# Substitutions in a minibinder against a DUF1254 domain-containing protein

The target was a DUF1254 domain-containing protein from Desulforapulum autotrophicum.

Target sequence: MPSSIAIFFNAVKIDAFGKLCHHKKPTTIEKQNVVRMNRDTLYSNGVFDFDAAPLTINMPDPGQRFMSLQVIFQDHYTVDVVYAPGLQAYTREKVGTRYAYHIFRTLADPQNLDDLKAANTLQDAIKVE

Starting binder sequence: NNLSYLEKMDIVESIFLSIAIKDHGHLTDKHVIEFRAEVIRRIPNVSDSEVETYVALFKILRVMVKHFQ

Backbone model:
């Protein structure tokens, strides 16, 4: 949860309204005091202003890999979750609020450089229009 | 204005974290009011439009913290 807040503020601080910020490096793993996991979540995120423009998201086909989009609206009762692949369209009229926060999660094995590169390629393939 | 965008966002982040820590991330409409007041107090010459944007960001963060706990 603290890293999710930091990732949010990182995006808004680079003045990245209307675009995605890709976080391509796995979170630093603390010393292995627990069973090692072959999974880590790589984030891509951005805040979109629907008074400025509508938004179309096209997630690539991830094959067997997990990739999701979570959309958090200004109203505190609405969270939308969509899984890759696919196209999602958002407009001010449809959404009902000016801003939304889009969080993508792409699964990767942090101990496998080839897997990490494949995950990063999928992150780069997310199209935002 | 004499503050840069980054300086303003550092203040916004600081205010959010201060409020969230006090109530262990349980954020209500009372906290929205508190956040708005702190933004106005700490960011000189902040416009109504800027305040509205920062409050919208707070509301998004409120949902995010609740959902991810």
């Amino acid at each position: 949860m603290p890293s999710s807040i930091a990732i949010f503020f990182n995006a808004v601080k680079i003045d990245a309204f209307g675009k995605l910020c890709h976080h391509k490096k796995p979170t630093t793993i603390e010393k292995q005091n627990v069973v090692r996991m072959n999974r880590d979540t790589l984030y891509s995120n951005g805040v979109f202003d629907f008074d400025a423009a509508p938004l179309t998201i096209n997630m690539p086909d991830p094959g067997q890999r997990f990739m999701s989009l979570q959309v958090i609206f200004q109203d505190h009762y609405t969270v939308d979750v969509v899984y890759a692949p696919g196209l999602q369209a958002y407009t001010r009229e449809k959404v009902g609020t000016r801003y939304a926060y889009h969080i993508f999660r792409t699964l990767a094995d942090p101990q496998n450089l080839d897997d990490l590169k494949a995950a990063n390629t999928l992150q780069d393939a997310i199209k935002v229009e | 204005n004499n503050l840069s965008y980054l300086e303003k966002m550092d203040i916004v982040e600081s205010i959010f974290l201060s409020i969230a820590i006090k109530d262990h991330g349980h954020l209500t409409d009372k906290h929205v009011i508190e956040f708005r007041a702190e933004v106005i107090r700490r960011i000189p010459n902040v416009s109504d439009s800027e305040v509205e944007t920062y409050v919208a960001l707070f509301k998004i963060l409120r949902v995010m913290v609740k959902h991810f706990q």

All structures and binding outcomes described here were predicted by computation, and none was measured.

## Trial 1: K66Y

Binder K66, in helix 3, had no steady contact with the target. The predicted verdict on K66Y was that it stabilized binding, and the variant became the baseline.

The new ring rested against target Y77, which also gained contacts with binder R62 and V63, including a hydrogen bond from R62. Drawing Y77 into the interface probably outweighed the contacts lost with target H76 and I5.

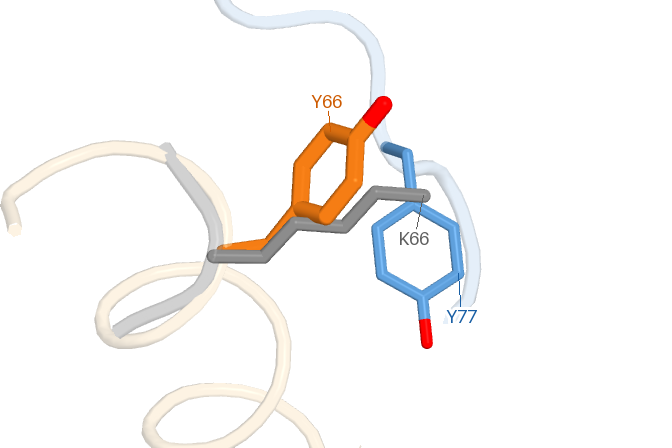
K66Y beside target Y77, with the old side chain in gray, the new one in orange and the target in blue. In every panel, a dashed line is a polar contact in that particular model; the description keeps to bonds found in a majority of the models.

## Trial 2: A20L/E52Q/T53L

Binder A20 in helix 1 and E52 in helix 3 had no lasting target partners, while T53 lay against target Y99 and hydrogen-bonded to it. The A20L/E52Q/T53L variant was a keeper, predicted to bind better, and became the baseline.

L53 gave up the hydrogen bond but touched both F17 and Y99 of the target. Q52 hydrogen-bonded to target R98, and L20 grazed target I5. Leucine plausibly suited its aromatic neighbours, but no substitution was tested alone, so none could be given the credit.

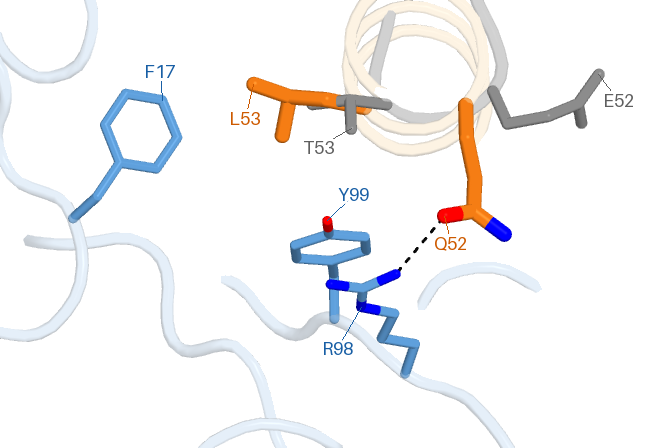
T53L and E52Q with target F17, R98 and Y99.

## Trial 3: I60L

Binder I60, in helix 3, sat among target F8, I72, Q74, Y99, A100 and Y101. The I60L variant's computed binding paralleled that of the baseline, which was retained.

Leucine kept most of these partners, exchanging Y99 for F73. This largely hydrophobic pocket apparently accepted different branching in a side chain of the same size.

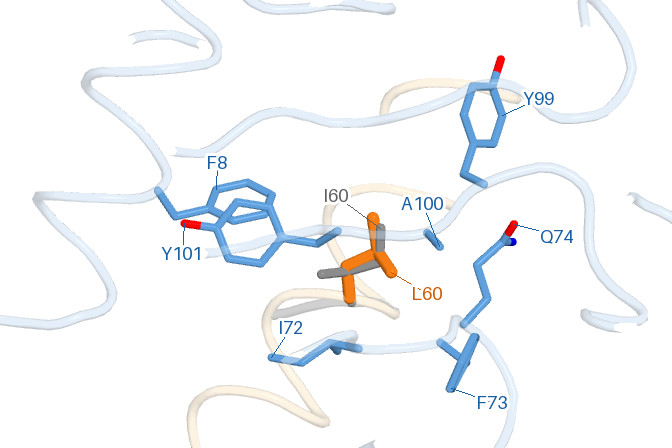
I60L among target F8, I72, F73, Q74, Y99, A100 and Y101.

## Trial 4: F16Y

Binder F16, in helix 1, lay against target I5 and F9. Due to F16Y, the predicted interaction was severely undermined, and phenylalanine stayed.

Tyrosine touched the same residues, so the contacts did not explain the loss. One possibility is that its hydroxyl was shielded from water without finding a hydrogen-bond partner.

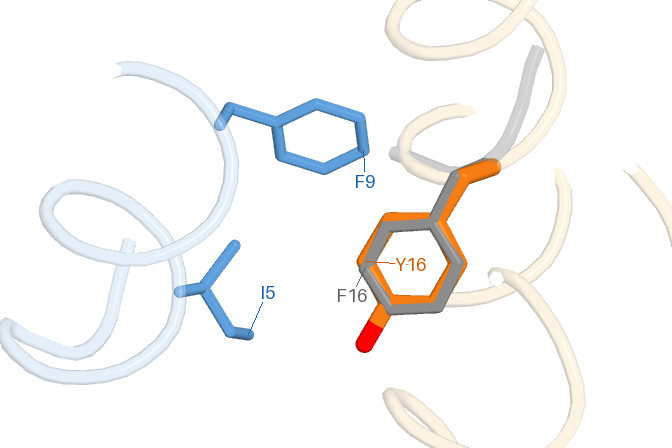
F16Y beside target I5 and F9.

## Trial 5: F16D

F16D replaced the same binder ring, next to target I5 and F9, with a short acidic side chain. The computed verdict was strongly destabilizing for binding, and the baseline stood.

Aspartate still reached F9 but lost I5, and the hydrogen bond from binder Q52 to target R98 disappeared. Together with F16Y, this suggested that the nonpolar patch tolerated polar groups poorly.

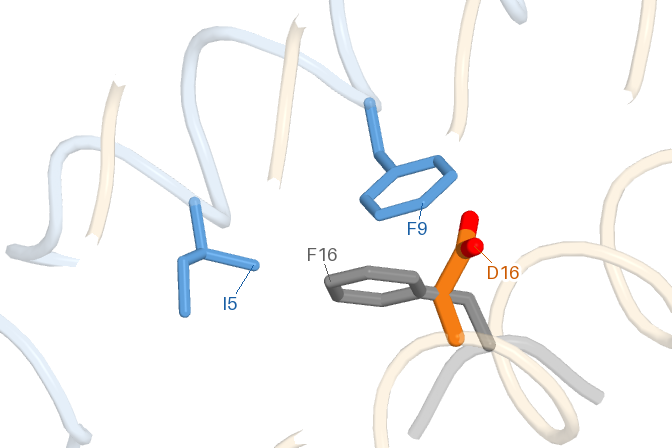
F16D beside target I5 and F9.

## Trial 6: L61Y

Binder L61, in helix 3, fitted against I5, F8 and F9 on a target helix. The L61Y variant was dropped, as it was predicted to bind far worse.

Tyrosine kept I5 and F8 and hydrogen-bonded to target S4, but lost F9. The rigid ring was probably too bulky for the space that leucine filled, a cost that the new hydrogen bond did not repay.

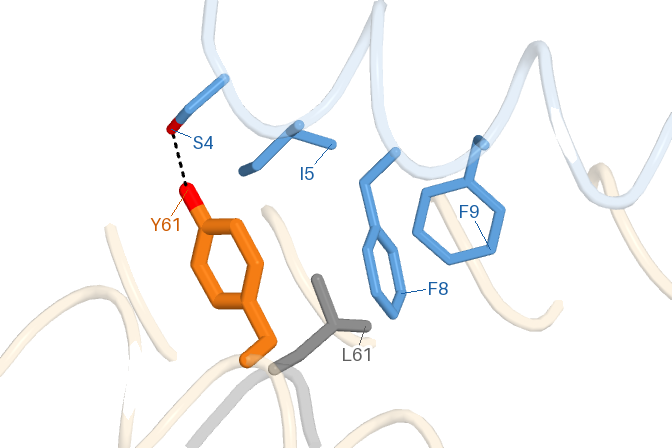
L61Y with target S4, I5, F8 and F9.

## Trial 7: V63T

Binder V63, in helix 3, touched target I72 and H76. In predicted binding, the V63T variant outperformed the baseline and replaced it.

Threonine kept both partners, added target Y77 and T78, and hydrogen-bonded to the backbone of target F73 and H76. Binder L57, M64 and Y66 also gained contacts. Threonine has nearly the shape of valine, with a hydroxyl in place of a methyl, so it likely satisfied the backbone of this target loop without spoiling the fit.

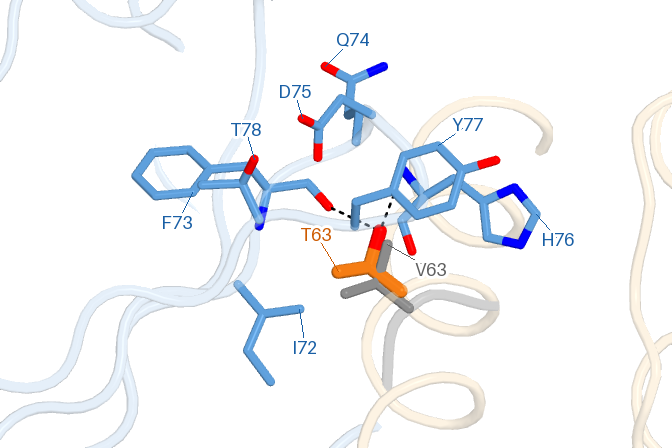
V63T beside the target stretch from I72 to T78.

## Trial 8: V46P

V46 lay in a binder loop and made no persistent contact with the target. With V46P, the modelled interaction was undisturbed, and the substitution was not carried forward.

Proline did not engage the target either. It restricts the backbone, but this loop seemed able to accommodate it.

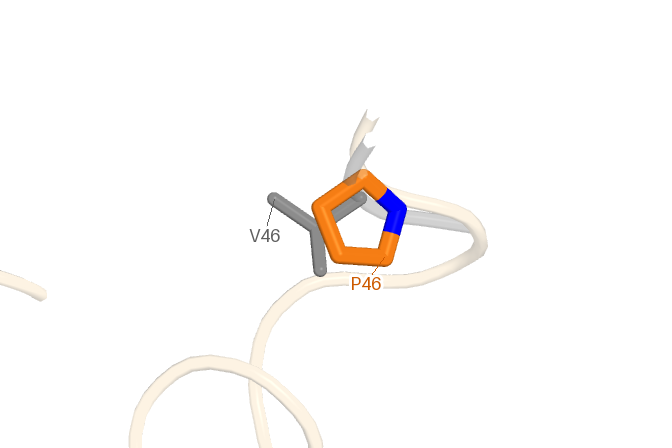
V46P, with no target residue near enough to be drawn.

## Trial 9: L20I/K59V/M64S

Binder L20 in helix 1 grazed target I5. In helix 3, K59 touched target Q74, and M64 nestled among target S4, I5, F8, I72 and Y101. The predicted verdict on L20I/K59V/M64S was a large destabilization of binding, and the set was discarded.

I20 and V59 kept the earlier contacts, whereas S64 only brushed target I72, Y101 and I103. Binder L27 and T63 each lost a hydrogen bond to the target. Emptying the space that methionine had filled was the likeliest cause, though this trial did not isolate it.

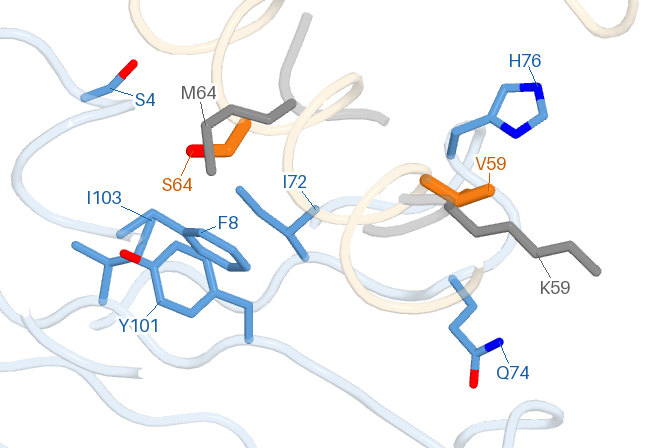
M64S and K59V with target S4, F8, I72, Q74, H76, Y101 and I103.

## Trial 10: D10S/I60V/H67Q

Binder D10 in helix 1 formed a salt bridge with target K13. In helix 3, I60 filled the pocket around target F8 and Y101, while H67 touched target V79 and hydrogen-bonded to the backbone of target Y77. The D10S/I60V/H67Q variant was one to drop, with far weaker computed binding.

Q67 preserved the contacts of histidine, but S10 lost the salt bridge, and the smaller V60 no longer reached target F8, Y99 or A100. The missing charge, the underfilled pocket or both could have been responsible.

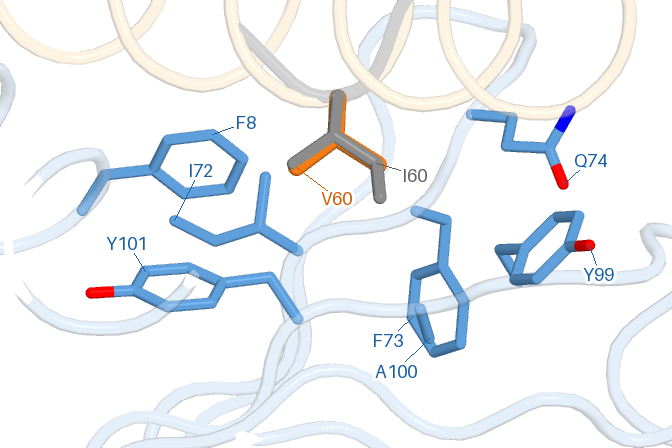
I60V among target F8, I72, F73, Q74, Y99, A100 and Y101.

## Trial 11: L61F

L61F placed a ring without a hydroxyl where binder L61 met target I5, F8 and F9. The variant's predicted binding underperformed the baseline, so leucine remained.

Phenylalanine held on to I5 alone, and binder F16 lost its own contact with that residue. Since both aromatic replacements fared worse, the trouble probably lay in ring size and shape, beyond any effect of the tyrosine hydroxyl.

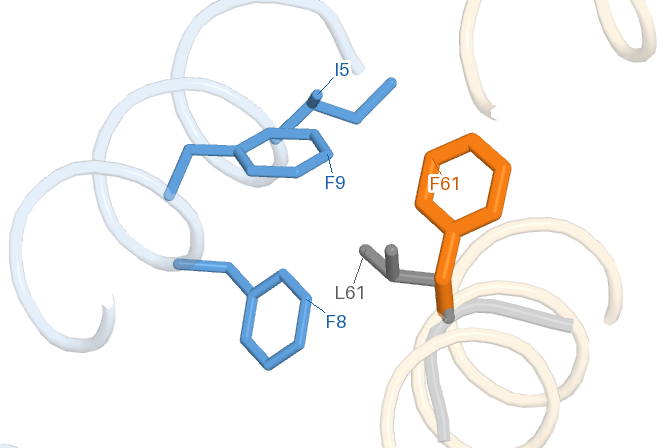
L61F with target I5, F8 and F9.

## Trial 12: E13M/F16Y/H67M

Binder E13, in helix 1, leaned on target F9 and formed a salt bridge with target K13. Binder F16 touched target I5 and F9, and H67 engaged target Y77 and V79. Due to E13M/F16Y/H67M, the modelled interaction was greatly weakened, and the baseline was kept.

M13 touched target F9 and V12 but made no salt bridge, Y16 lost I5, and M67 lost the hydrogen bond to the Y77 backbone. F16Y alone had already been very costly, so the result said little about the other two substitutions.

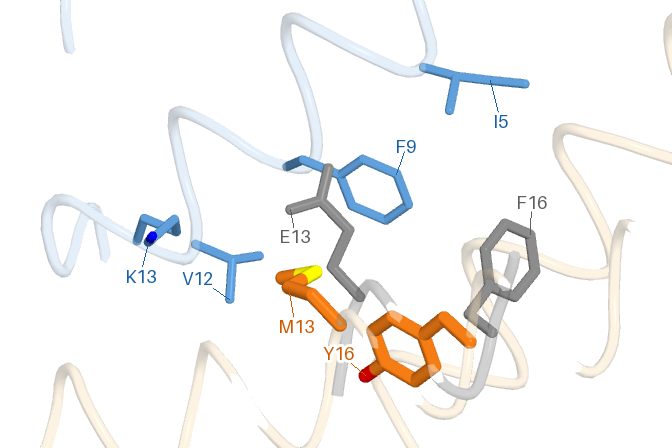
E13M and F16Y with target I5, F9, V12 and K13.

## Trial 13: E13G

E13G removed only the binder side chain that lay on target F9 and paired with target K13. The verdict was a sharp fall in predicted binding, and glutamate stayed.

Glycine made only marginal contact with F9 and could form no salt bridge. It also tends to destabilize helices, so lost charge, lost packing and a looser helix 1 may all have contributed.

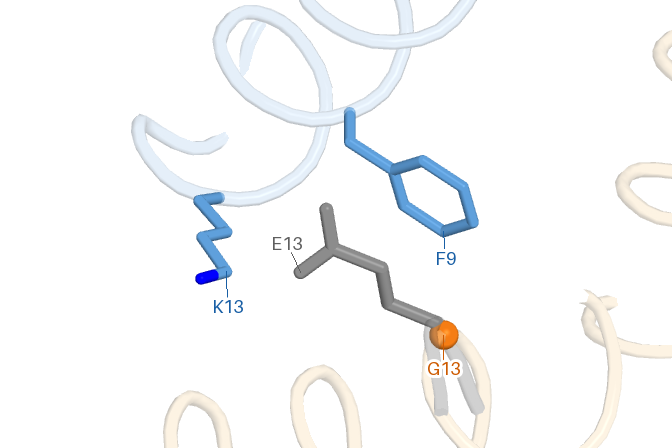
E13G beside target F9 and K13.

## Trial 14: Y5F

Binder Y5, in helix 1, hydrogen-bonded to the backbone of target V12 and rested on target K13. The Y5F variant brought no predicted gain or loss in binding and was not adopted.

Phenylalanine gave up the hydrogen bond, kept K13 and reached target F17. Either the bond was worth little or the new nonpolar contact made up for it.

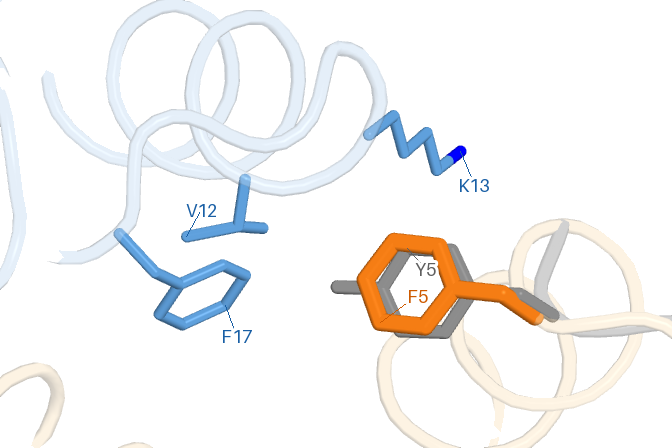
Y5F with target V12, K13 and F17.

## Trial 15: T63Q

Binder T63, in helix 3, touched target I72, H76, Y77 and T78 and hydrogen-bonded to the backbone of F73 and H76. The T63Q variant's computed binding fell short of the baseline, so threonine was retained.

Glutamine touched only H76 and made neither backbone hydrogen bond. The comparison of valine, threonine and glutamine suggested that polarity helped here when a short side chain held it in the proper place.

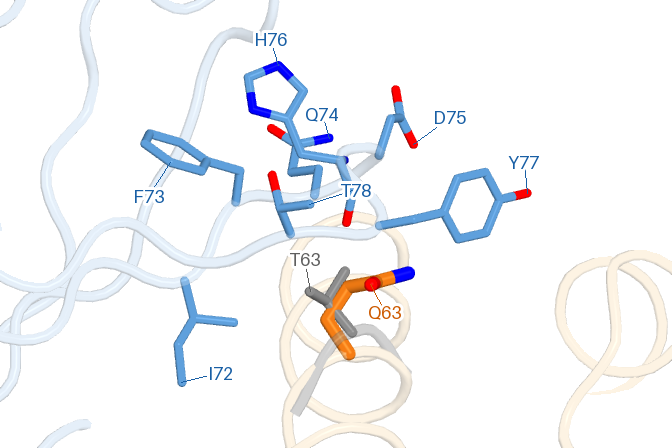
T63Q beside the target stretch from I72 to T78.

## Trial 16: L17S

Binder L17, in helix 1, only skimmed target I5. L17S left the predicted interaction undisturbed, and the baseline did not change.

Serine had no steady target contact. Unlike its neighbour F16, this binder residue appeared too peripheral to need a hydrophobic side chain.

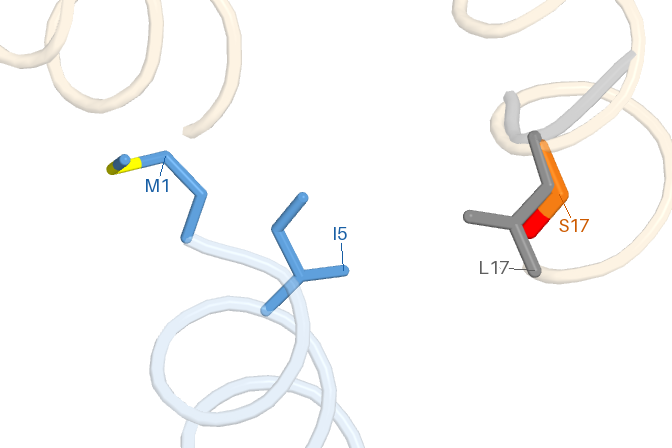
L17S near target M1 and I5.

## Trial 17: M9F

Binder M9, in helix 1, lay across target F9, V12 and K13. The computed verdict on M9F was neutral for binding, and methionine stayed.

The ring kept V12 and K13 and traded target F9 for F17. Elsewhere, binder K59 gained a salt bridge with target D75, while binder L27 and R62 lost contacts with target H76. These gains and losses may have roughly cancelled.

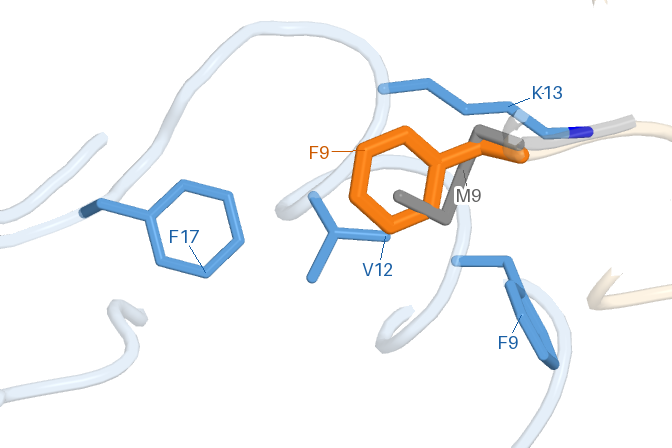
M9F with target F9, V12, K13 and F17.

## The final design

The best design was the baseline from trial 7, carrying A20L/E52Q/T53L/V63T/K66Y. It was predicted to bind far better than the starting binder, and its interface was modelled with confidence.

Final binder sequence: NNLSYLEKMDIVESIFLSILIKDHGHLTDKHVIEFRAEVIRRIPNVSDSEVQLYVALFKILRTMVYHFQ

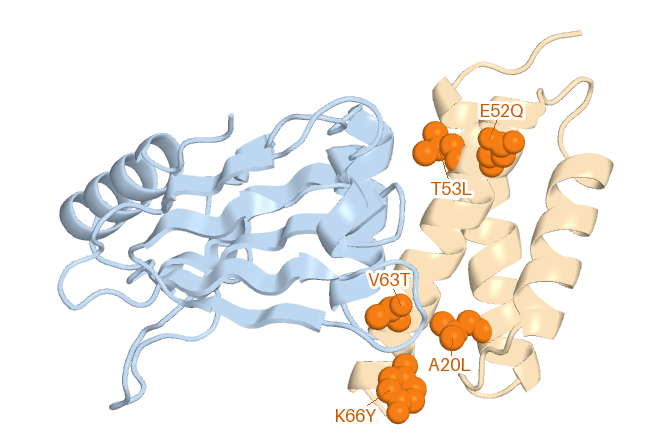
The whole final complex, with the target in pale blue, the binder in pale orange and the side chains that differ from the start as orange spheres.

## What this target wants from a binder

The predictions favored a closely fitted hydrophobic core, with binder F16, L57, I60, L61 and M64 covering the surface around target I5, F8, F9, I72 and Y101. Phenylalanine did best at position 16 and leucine at 61, while 60 accepted isoleucine or leucine.

Around that core, they favored threonine at 63 to bond with the target's loop backbone, tyrosine at 66 against target Y77, and glutamate at 13, which joined binder D10 in pairing with target K13. L20, Q52 and L53 were favored as a group. Binder positions 5, 9, 17 and 46 tolerated the substitutions tried.

The predictions argued against polar groups at 16, aromatic rings at 61, glycine at 13 and the longer glutamine at 63. Shrinking I60 or M64 and removing the charge of D10 also looked risky, although each was tested only in combination.